# Side-chain changes in a minibinder against a Phrappuccinovirus minor tail protein

An arginine on a loop of the target, a minor tail protein from Phrappuccinovirus, marked one edge of the binding site, where it offered a binder its charge, its long side chain and its backbone. The starting design was a 72-residue helical minibinder. All structures and outcomes described here were predicted by computation, and none was measured.

Target sequence: MIMERPQTYREAADWFVEGKLTFDQLHDAMGYLPPPETRREPQSLADIYDIADEPRGPNSTFWIAVLETCGKITLDQLVELLETVAEIHR

Starting binder sequence: SKIEKLKEFAKAFLALAENPPSPTSLRLMAEGKKDFLKFVDDDDDDDDDDVRRMARRISRYIFLYIILFALQ

Predicted complex (target, then binder):
Amino acid sequence: MIMERPQTYREAADWFVEGKLTFDQLHDAMGYLPPPETRREPQSLADIYDIADEPRGPNSTFWIAVLETCGKITLDQLVELLETVAEIHR
Amino acid sequence: SKIEKLKEFAKAFLALAENPPSPTSLRLMAEGKKDFLKFVDDDDDDDDDDVRRMARRISRYIFLYIILFALQ
Repeated sequence: MIMERPQTYREAADWFVEGKLTFDQLHDAMGYLPPPETRREPQSLADIYDIADEPRGPNSTFWIAVLETCGKITLDQLVELLETVAEIHR
Repeated sequence: SKIEKLKEFAKAFLALAENPPSPTSLRLMAEGKKDFLKFVDDDDDDDDDDVRRMARRISRYIFLYIILFALQ
């Protein structure tokens, strides 16, 4: 069977790192992936640190942000990806 | 260590960016930015290249959050 589409942000990020997706294809995925999971709302800076250490599910934009942290995409590319997610899932 | 504290700041700012902007998260981002700048200022004479690079990266995450807020 021909490989179809990533089903989550983690799959999309993994496939990009593996060379199975170009950046343009990764960007296209931002338009069709399911709405990203959200985190509980922090009430303090201490909450944010606890929230940041909690595990993410596979459909978190965290996995896209990790690409920039690891140097696989630029900050400008990360902004472009996340702008699309925000626009699609307003 | 300084680099480990910077990693904690980076985690926090990225976690804030995972949710849609809200009045609470904007206030927390502003508080976190203030804490970050104070931390960077208090110990600048001994910074090596890794610390300076991480500090620049965190400044870029704060900028990213501002951009994402402007889209809402």

In the starting complex, that arginine, target Arg39, was held by binder Glu18 and Asn19. The binder's first and second helices covered target Leu45, Ile48, Tyr49 and Ala52, while its third lay along target Glu68 to Glu83. Each round changed the binder and compared the result with the reference, the best design up to that point.

Round 1. K7E with R57V was predicted to reduce binding. Binder Lys7, in the first helix, had no stable contact, and Arg57, in the third, only grazed target Thr69. The variant could not be placed confidently on the target. Removing two positive charges may have been unfavorable against an acidic protein, but such sparse contacts did not establish a cause. The starting design remained the reference.

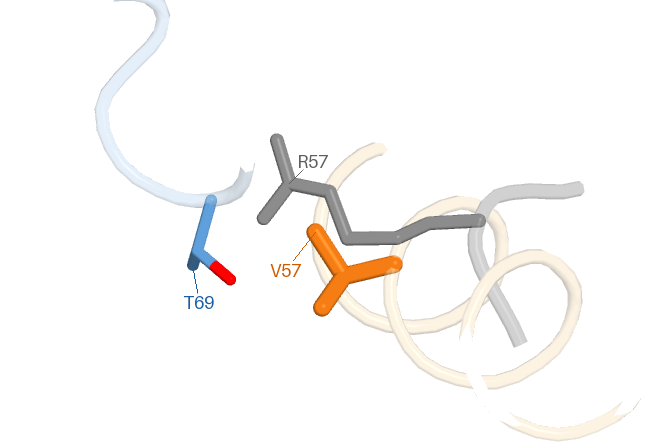
R57V near target Thr69, with the old side chain gray, the new one orange and target residues blue. Only one of the repeated predictions is pictured each time, with dashes for its possible hydrogen bonds; the description keeps to bonds found in a majority of the models.

Round 2. L16A with Y61W was judged a loss for predicted binding. In the reference, binder Leu16 rested on target Ile48, and Tyr61 hydrogen-bonded to target Glu68 and Thr69. Alanine has less nonpolar reach than leucine, and tryptophan is bulkier than tyrosine and lacks its hydroxyl. Either could have contributed, but no reliable bound arrangement emerged, and neither was kept.

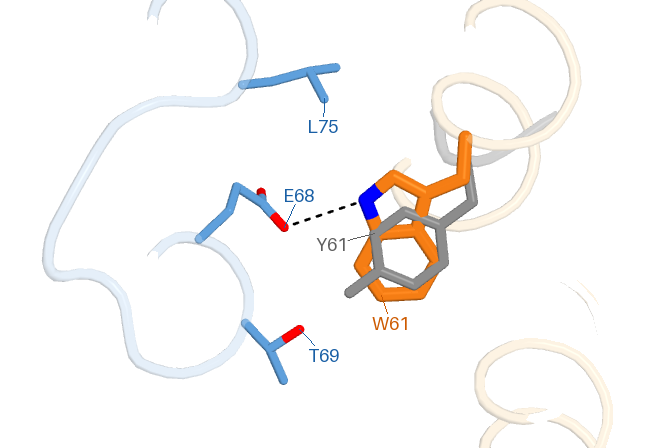
Y61W with target Glu68, Thr69 and Leu75.

Round 3. According to the structural model, E8K with I67R greatly increased binding. Binder Lys8 lay against target Tyr49, as the glutamate had. In the third helix, Ile67 had only brushed target Val79 and Glu83, whereas Arg67 packed against the valine and formed a salt bridge with the glutamate. Binder Glu18 also gained contact with target Phe62, and binder Leu68 with Glu83. Arginine's nonpolar stem and charged tip plausibly suited this mixed surface, although its effect was not separated from that of E8K. This variant became the reference.

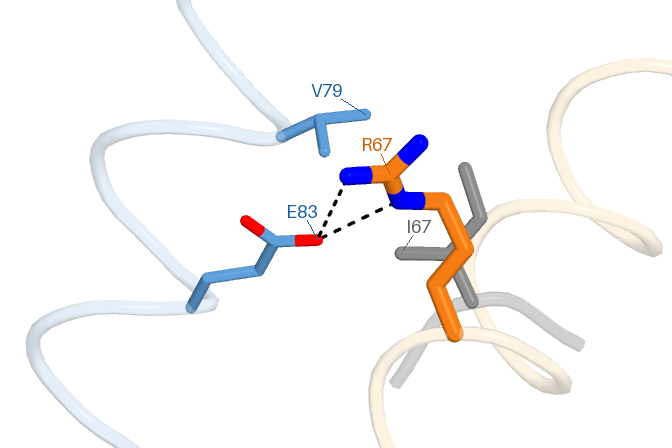
I67R with target Val79 and Glu83.

Round 4. In terms of predicted binding, Y61Q with L64A was a large improvement over the reference. Binder Tyr61 had hydrogen-bonded to target Glu68 and leaned on Glu68 and Leu75. Gln61 kept the Glu68 contacts and added a hydrogen bond to Thr69. Binder Leu64 had covered target Val79 and Leu82, while Ala64 met Leu75 instead.

Elsewhere, binder Leu14 gained target Phe62 and Ala65, and binder Leu28 gained Leu45. Binder Glu18, Arg60 and Arg67 lost their packing against target Phe62, Leu75 and Val79, respectively. This redistribution suggested that two smaller side chains let the helices settle differently. Both changes were carried into the new reference.

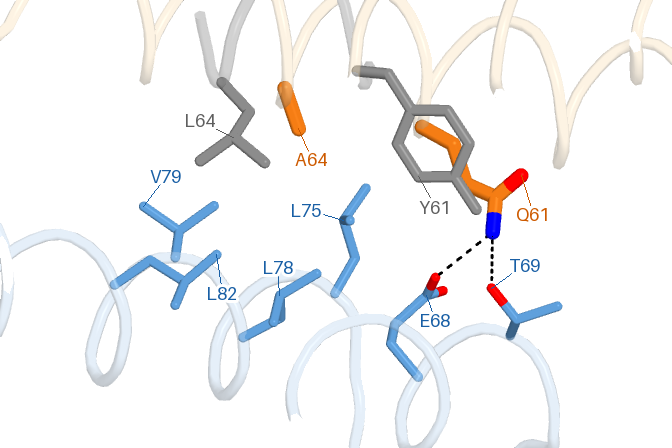
Y61Q and L64A with target Glu68, Thr69, Leu75, Leu78, Val79 and Leu82.

Round 5. The modelled effect of L14Y with N19R was to weaken binding. Binder Tyr14 preserved the leucine's packing on target Phe62 and Ala65 and added hydrogen bonds to Thr61. In the following loop, Arg19 preserved the asparagine's contacts with target Arg39 and added a salt bridge to Glu41. Binder Pro20 reached target Thr38, but binder Glu18 exchanged its salt bridge with Arg39 for a backbone hydrogen bond. That loss may have outweighed the additions, and the variant was set aside.

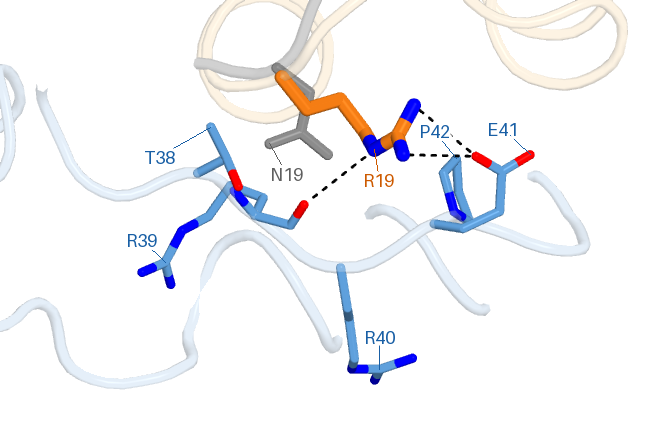
N19R beside target Thr38, Arg39, Arg40, Glu41 and Pro42.

Round 6. A10R with A15V was rated neutral for predicted binding. Binder Ala10 had no lasting contact, and Arg10 only skimmed target Thr69. Val15 extended the alanine's contact with target Ala52 to Ile48 and Ile51, and binder Lys11 also came to rest on Ala52. Valine matched this nonpolar patch chemically, yet the wider contact brought no net benefit in this pair. The reference was unchanged.

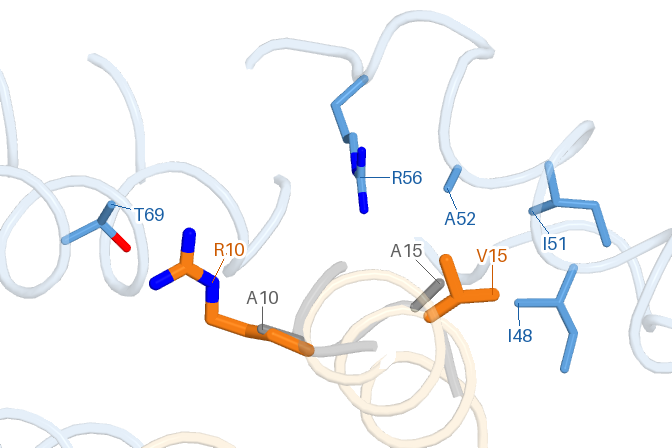
A15V and A10R with target Ile48, Ile51, Ala52, Arg56 and Thr69.

Round 7. The model indicated that A15V with T24Q sharply decreased binding. Binder Val15 again reached target Ile48, Ile51 and Ala52. In the second helix, Thr24 had lightly touched target Glu41 and Pro42, and Gln24 merely extended this to Gln43. Comparison with round 6 cast suspicion on T24Q, although Arg10 could have masked a cost of the valine there. The contacts did not explain the decline, and the pair was discarded.

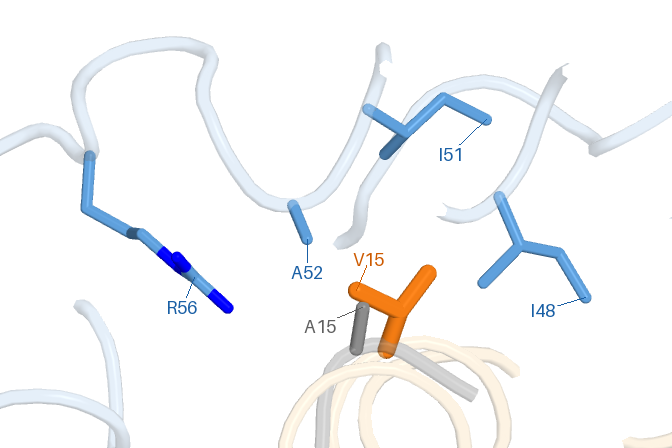
A15V with target Ile48, Ile51, Ala52 and Arg56.

Round 8. For computed binding, A15D with A64Q was a large step backward. The two binder alanines had sat against target Ala52 and Leu75, respectively, and the variant had no dependable docked position. Larger polar groups at these nonpolar contacts would probably have to shed water without finding good partners, a particular cost for a charged aspartate. Both alanines were retained.

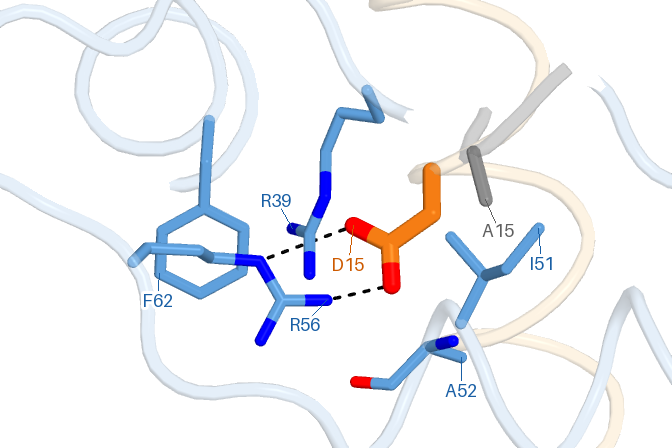
A15D with target Arg39, Ile51, Ala52, Arg56 and Phe62.

Round 9. E18D with L28M was predicted to reduce binding substantially. Binder Glu18 had formed salt bridges with target Arg39 and Arg56 and a hydrogen bond with Ser60. Binder Leu28 had nestled among target Pro42, Ser44, Leu45 and Ile48. The changes preserved charge and nonpolar character while altering reach and shape, yet the model could not settle on a complex. The cause remained unresolved, and the reference stood.

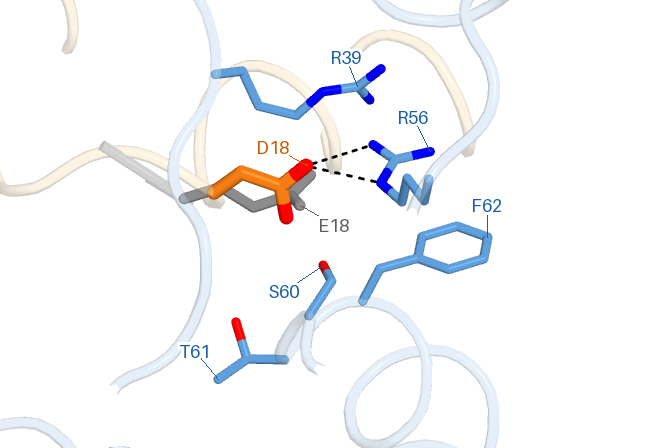
E18D with target Arg39, Arg56, Ser60, Thr61 and Phe62.

Round 10. Y65E with L71R came out as a heavy loss for predicted binding. Binder Tyr65 had grazed target Ala65, Thr69 and Leu78, whereas the glutamate made no stable contact. Binder Leu71 had packed on target Glu83 and made a backbone hydrogen bond to Arg90, and Arg71 replaced these with a salt bridge to Glu83. Meanwhile, binder Arg67 lost its own bridge to Glu83, and Gln61 its hydrogen bond to target Glu68. The new arginine may simply have displaced an existing partner. Neither change was adopted.

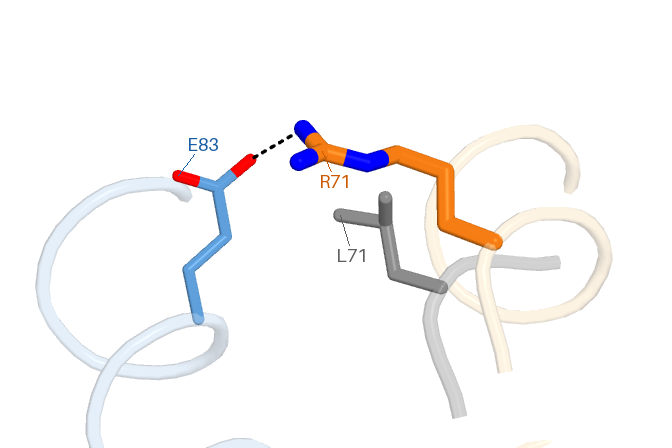
L71R with target Glu83.

Round 11. According to the model, K11N with A12L left binding essentially unaffected. Binder Lys11 had formed a salt bridge with target Asp53, while Asn11 only brushed Ala52. Leu12 added target Ile48 to the alanine's contact with Tyr49, and binder Leu14 lost target Phe62. Added nonpolar packing may have offset the losses, or the bridge may have contributed little. The reference was kept.

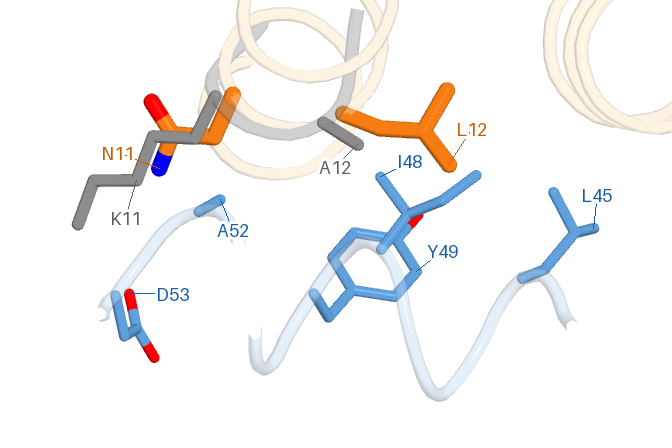
A12L and K11N with target Leu45, Ile48, Tyr49, Ala52 and Asp53.

Round 12. In predicted binding, L16W with N19D fell far below the reference. Binder Leu16 had contacted target Ile48, and Asn19 had hydrogen-bonded to the backbone of target Arg39. No trustworthy placement was obtained. Tryptophan may have been too bulky, and aspartate lacks the side-chain hydrogen-bond donor of asparagine, but these possibilities could not be separated. The pair was dropped.

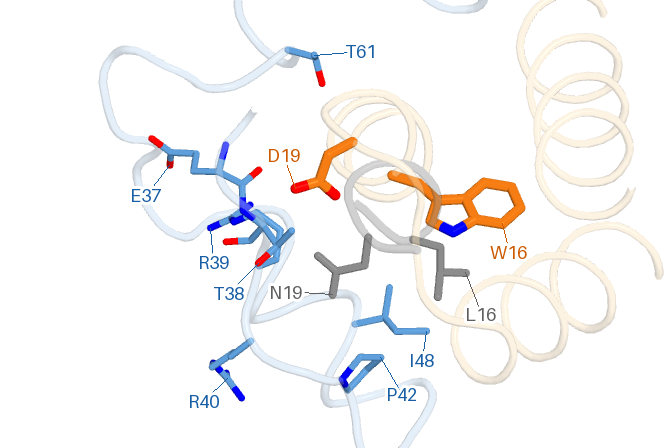
N19D and L16W laid onto the earlier design's pose, with target Glu37, Thr38, Arg39, Arg40, Pro42, Ile48 and Thr61.

Round 13. The net computed effect of S22T with R57Q was to leave binding about as it was. In the binder loop, Thr22 maintained the serine's hydrogen bond to target Glu41 and added packing against it. Binder Arg57 had by now acquired a salt bridge and a backbone hydrogen bond with target Glu68, both of which Gln57 lacked. Those contacts appeared dispensable, unless the threonine compensated. The reference did not change.

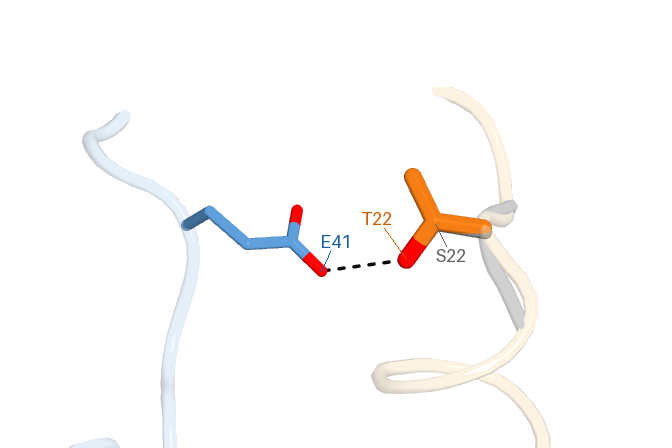
S22T with target Glu41.

Round 14. A15I with L71W was judged a severe loss for predicted binding. Binder Ala15 had faced target Ala52, and Leu71 had contacted target Glu83 and Arg90. With both enlarged, the binder's position became uncertain. Crowding was plausible at either site, although valine's accommodation in round 6 showed that position 15 had some room. Neither change was carried forward.

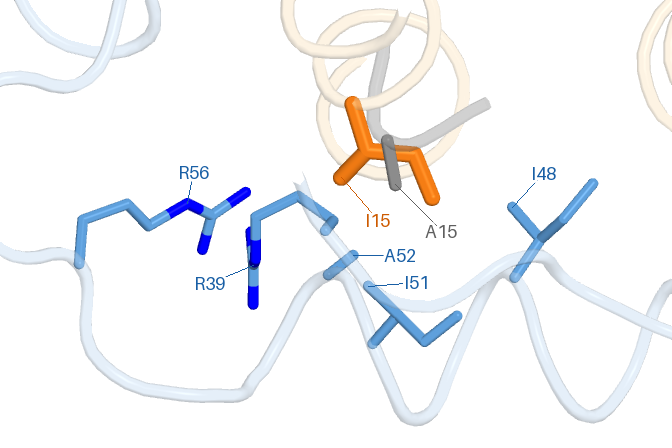
A15I with target Arg39, Ile48, Ile51, Ala52 and Arg56.

Round 15. In the structural model, E18D with L28Y strongly decreased binding. Binder Asp18 retained the glutamate's contacts with target Arg39, Arg56 and Ser60. Tyr28 retained the leucine's packing and added a hydrogen bond to the backbone of target Ser44. Farther away, binder Arg57 gained target Thr69, and Gln61 gained Ala65 and Leu78. However, binder Ser22 lost its hydrogen bond to target Glu41, and both Arg67 and Leu71 lost their contacts with Glu83. Accommodating a shorter acid and a larger ring may have shifted the whole binder, and the variant was rejected.

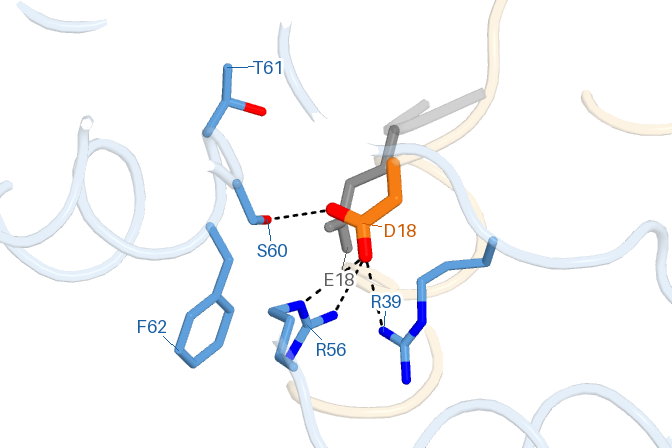
E18D with target Arg39, Arg56, Ser60, Thr61 and Phe62.

Round 16. Relative to the reference, L28E with E31R was a major setback for predicted binding. Binder Glu28 still met target Leu45 and Ile48 but lost the leucine's contacts with Pro42 and Ser44. Arg31 only grazed Leu45, as Glu31 had. A carboxylate on this largely nonpolar patch was the likelier liability, although it was not tested alone. The reference was retained.

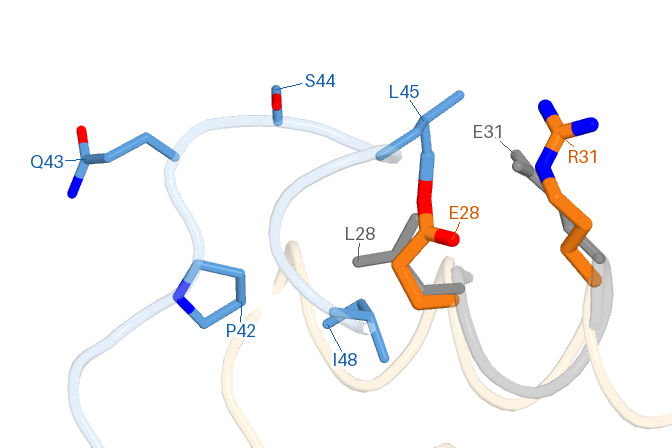
L28E and E31R with target Pro42, Gln43, Ser44, Leu45 and Ile48.

Round 17. E31G with Q61R was predicted to have little effect on binding. Binder Gly31 gave up the glutamate's marginal contact with target Leu45, and binder Leu28 also lost Leu45. Arg61 replaced the glutamine's hydrogen bonds to target Glu68 and Thr69 with a salt bridge to Glu68. One polar interaction apparently substituted for another, and the reference stayed in place.

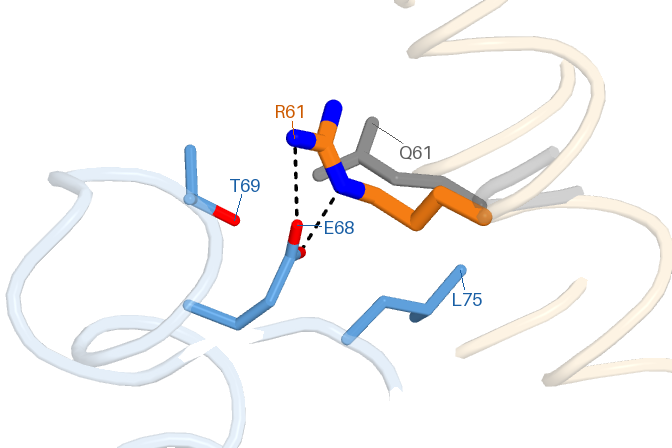
Q61R with target Glu68, Thr69 and Leu75.

The best design overall was that of round 4, carrying E8K, Y61Q, L64A and I67R. Its interface was modelled with confidence, and its predicted binding far exceeded that of the starting design.

Final binder sequence: SKIEKLKKFAKAFLALAENPPSPTSLRLMAEGKKDFLKFVDDDDDDDDDDVRRMARRISRQIFAYIRLFALQ

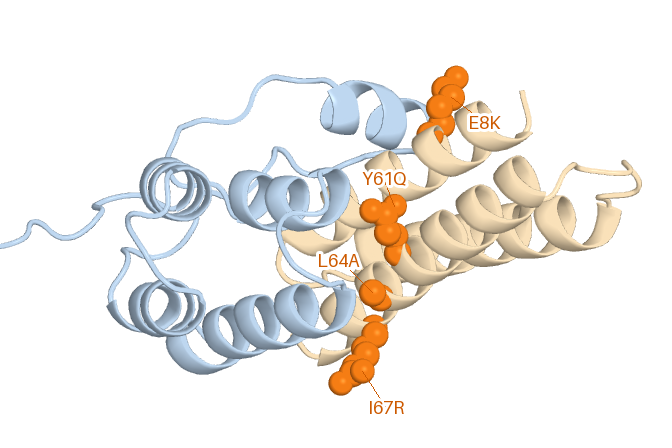
The whole final complex, with the target pale blue, the binder pale orange and side chains that differ from the start as orange spheres.

Because changes came in pairs, the preferences at individual positions remained inferences. At the target's loops, the predictions favored binder Glu18 between Arg39, Arg56 and Ser60, Asn19 on the Arg39 backbone, and a small hydroxyl side chain at position 22 for Glu41. On the nonpolar surface, they favored binder leucines at 14, 16 and 28, facing target Phe62, Ile48 and the Pro42 to Ile48 patch, with a small residue at 15 against Ala52. Along the binder's third helix, they favored glutamine or arginine at 61 for target Glu68, alanine at 64 against Leu75, and Arg67 bridging to Glu83, supported by Leu68 and Leu71.

The predictions disfavored variants that put acids at binder positions 15 or 28, added aromatic bulk at 14, 16, 28, 61 or 71, shortened Glu18, or introduced a second arginine competing for target Glu83. Overall, they favored compact packing and well-placed polar partners over new contacts that came at the expense of established ones.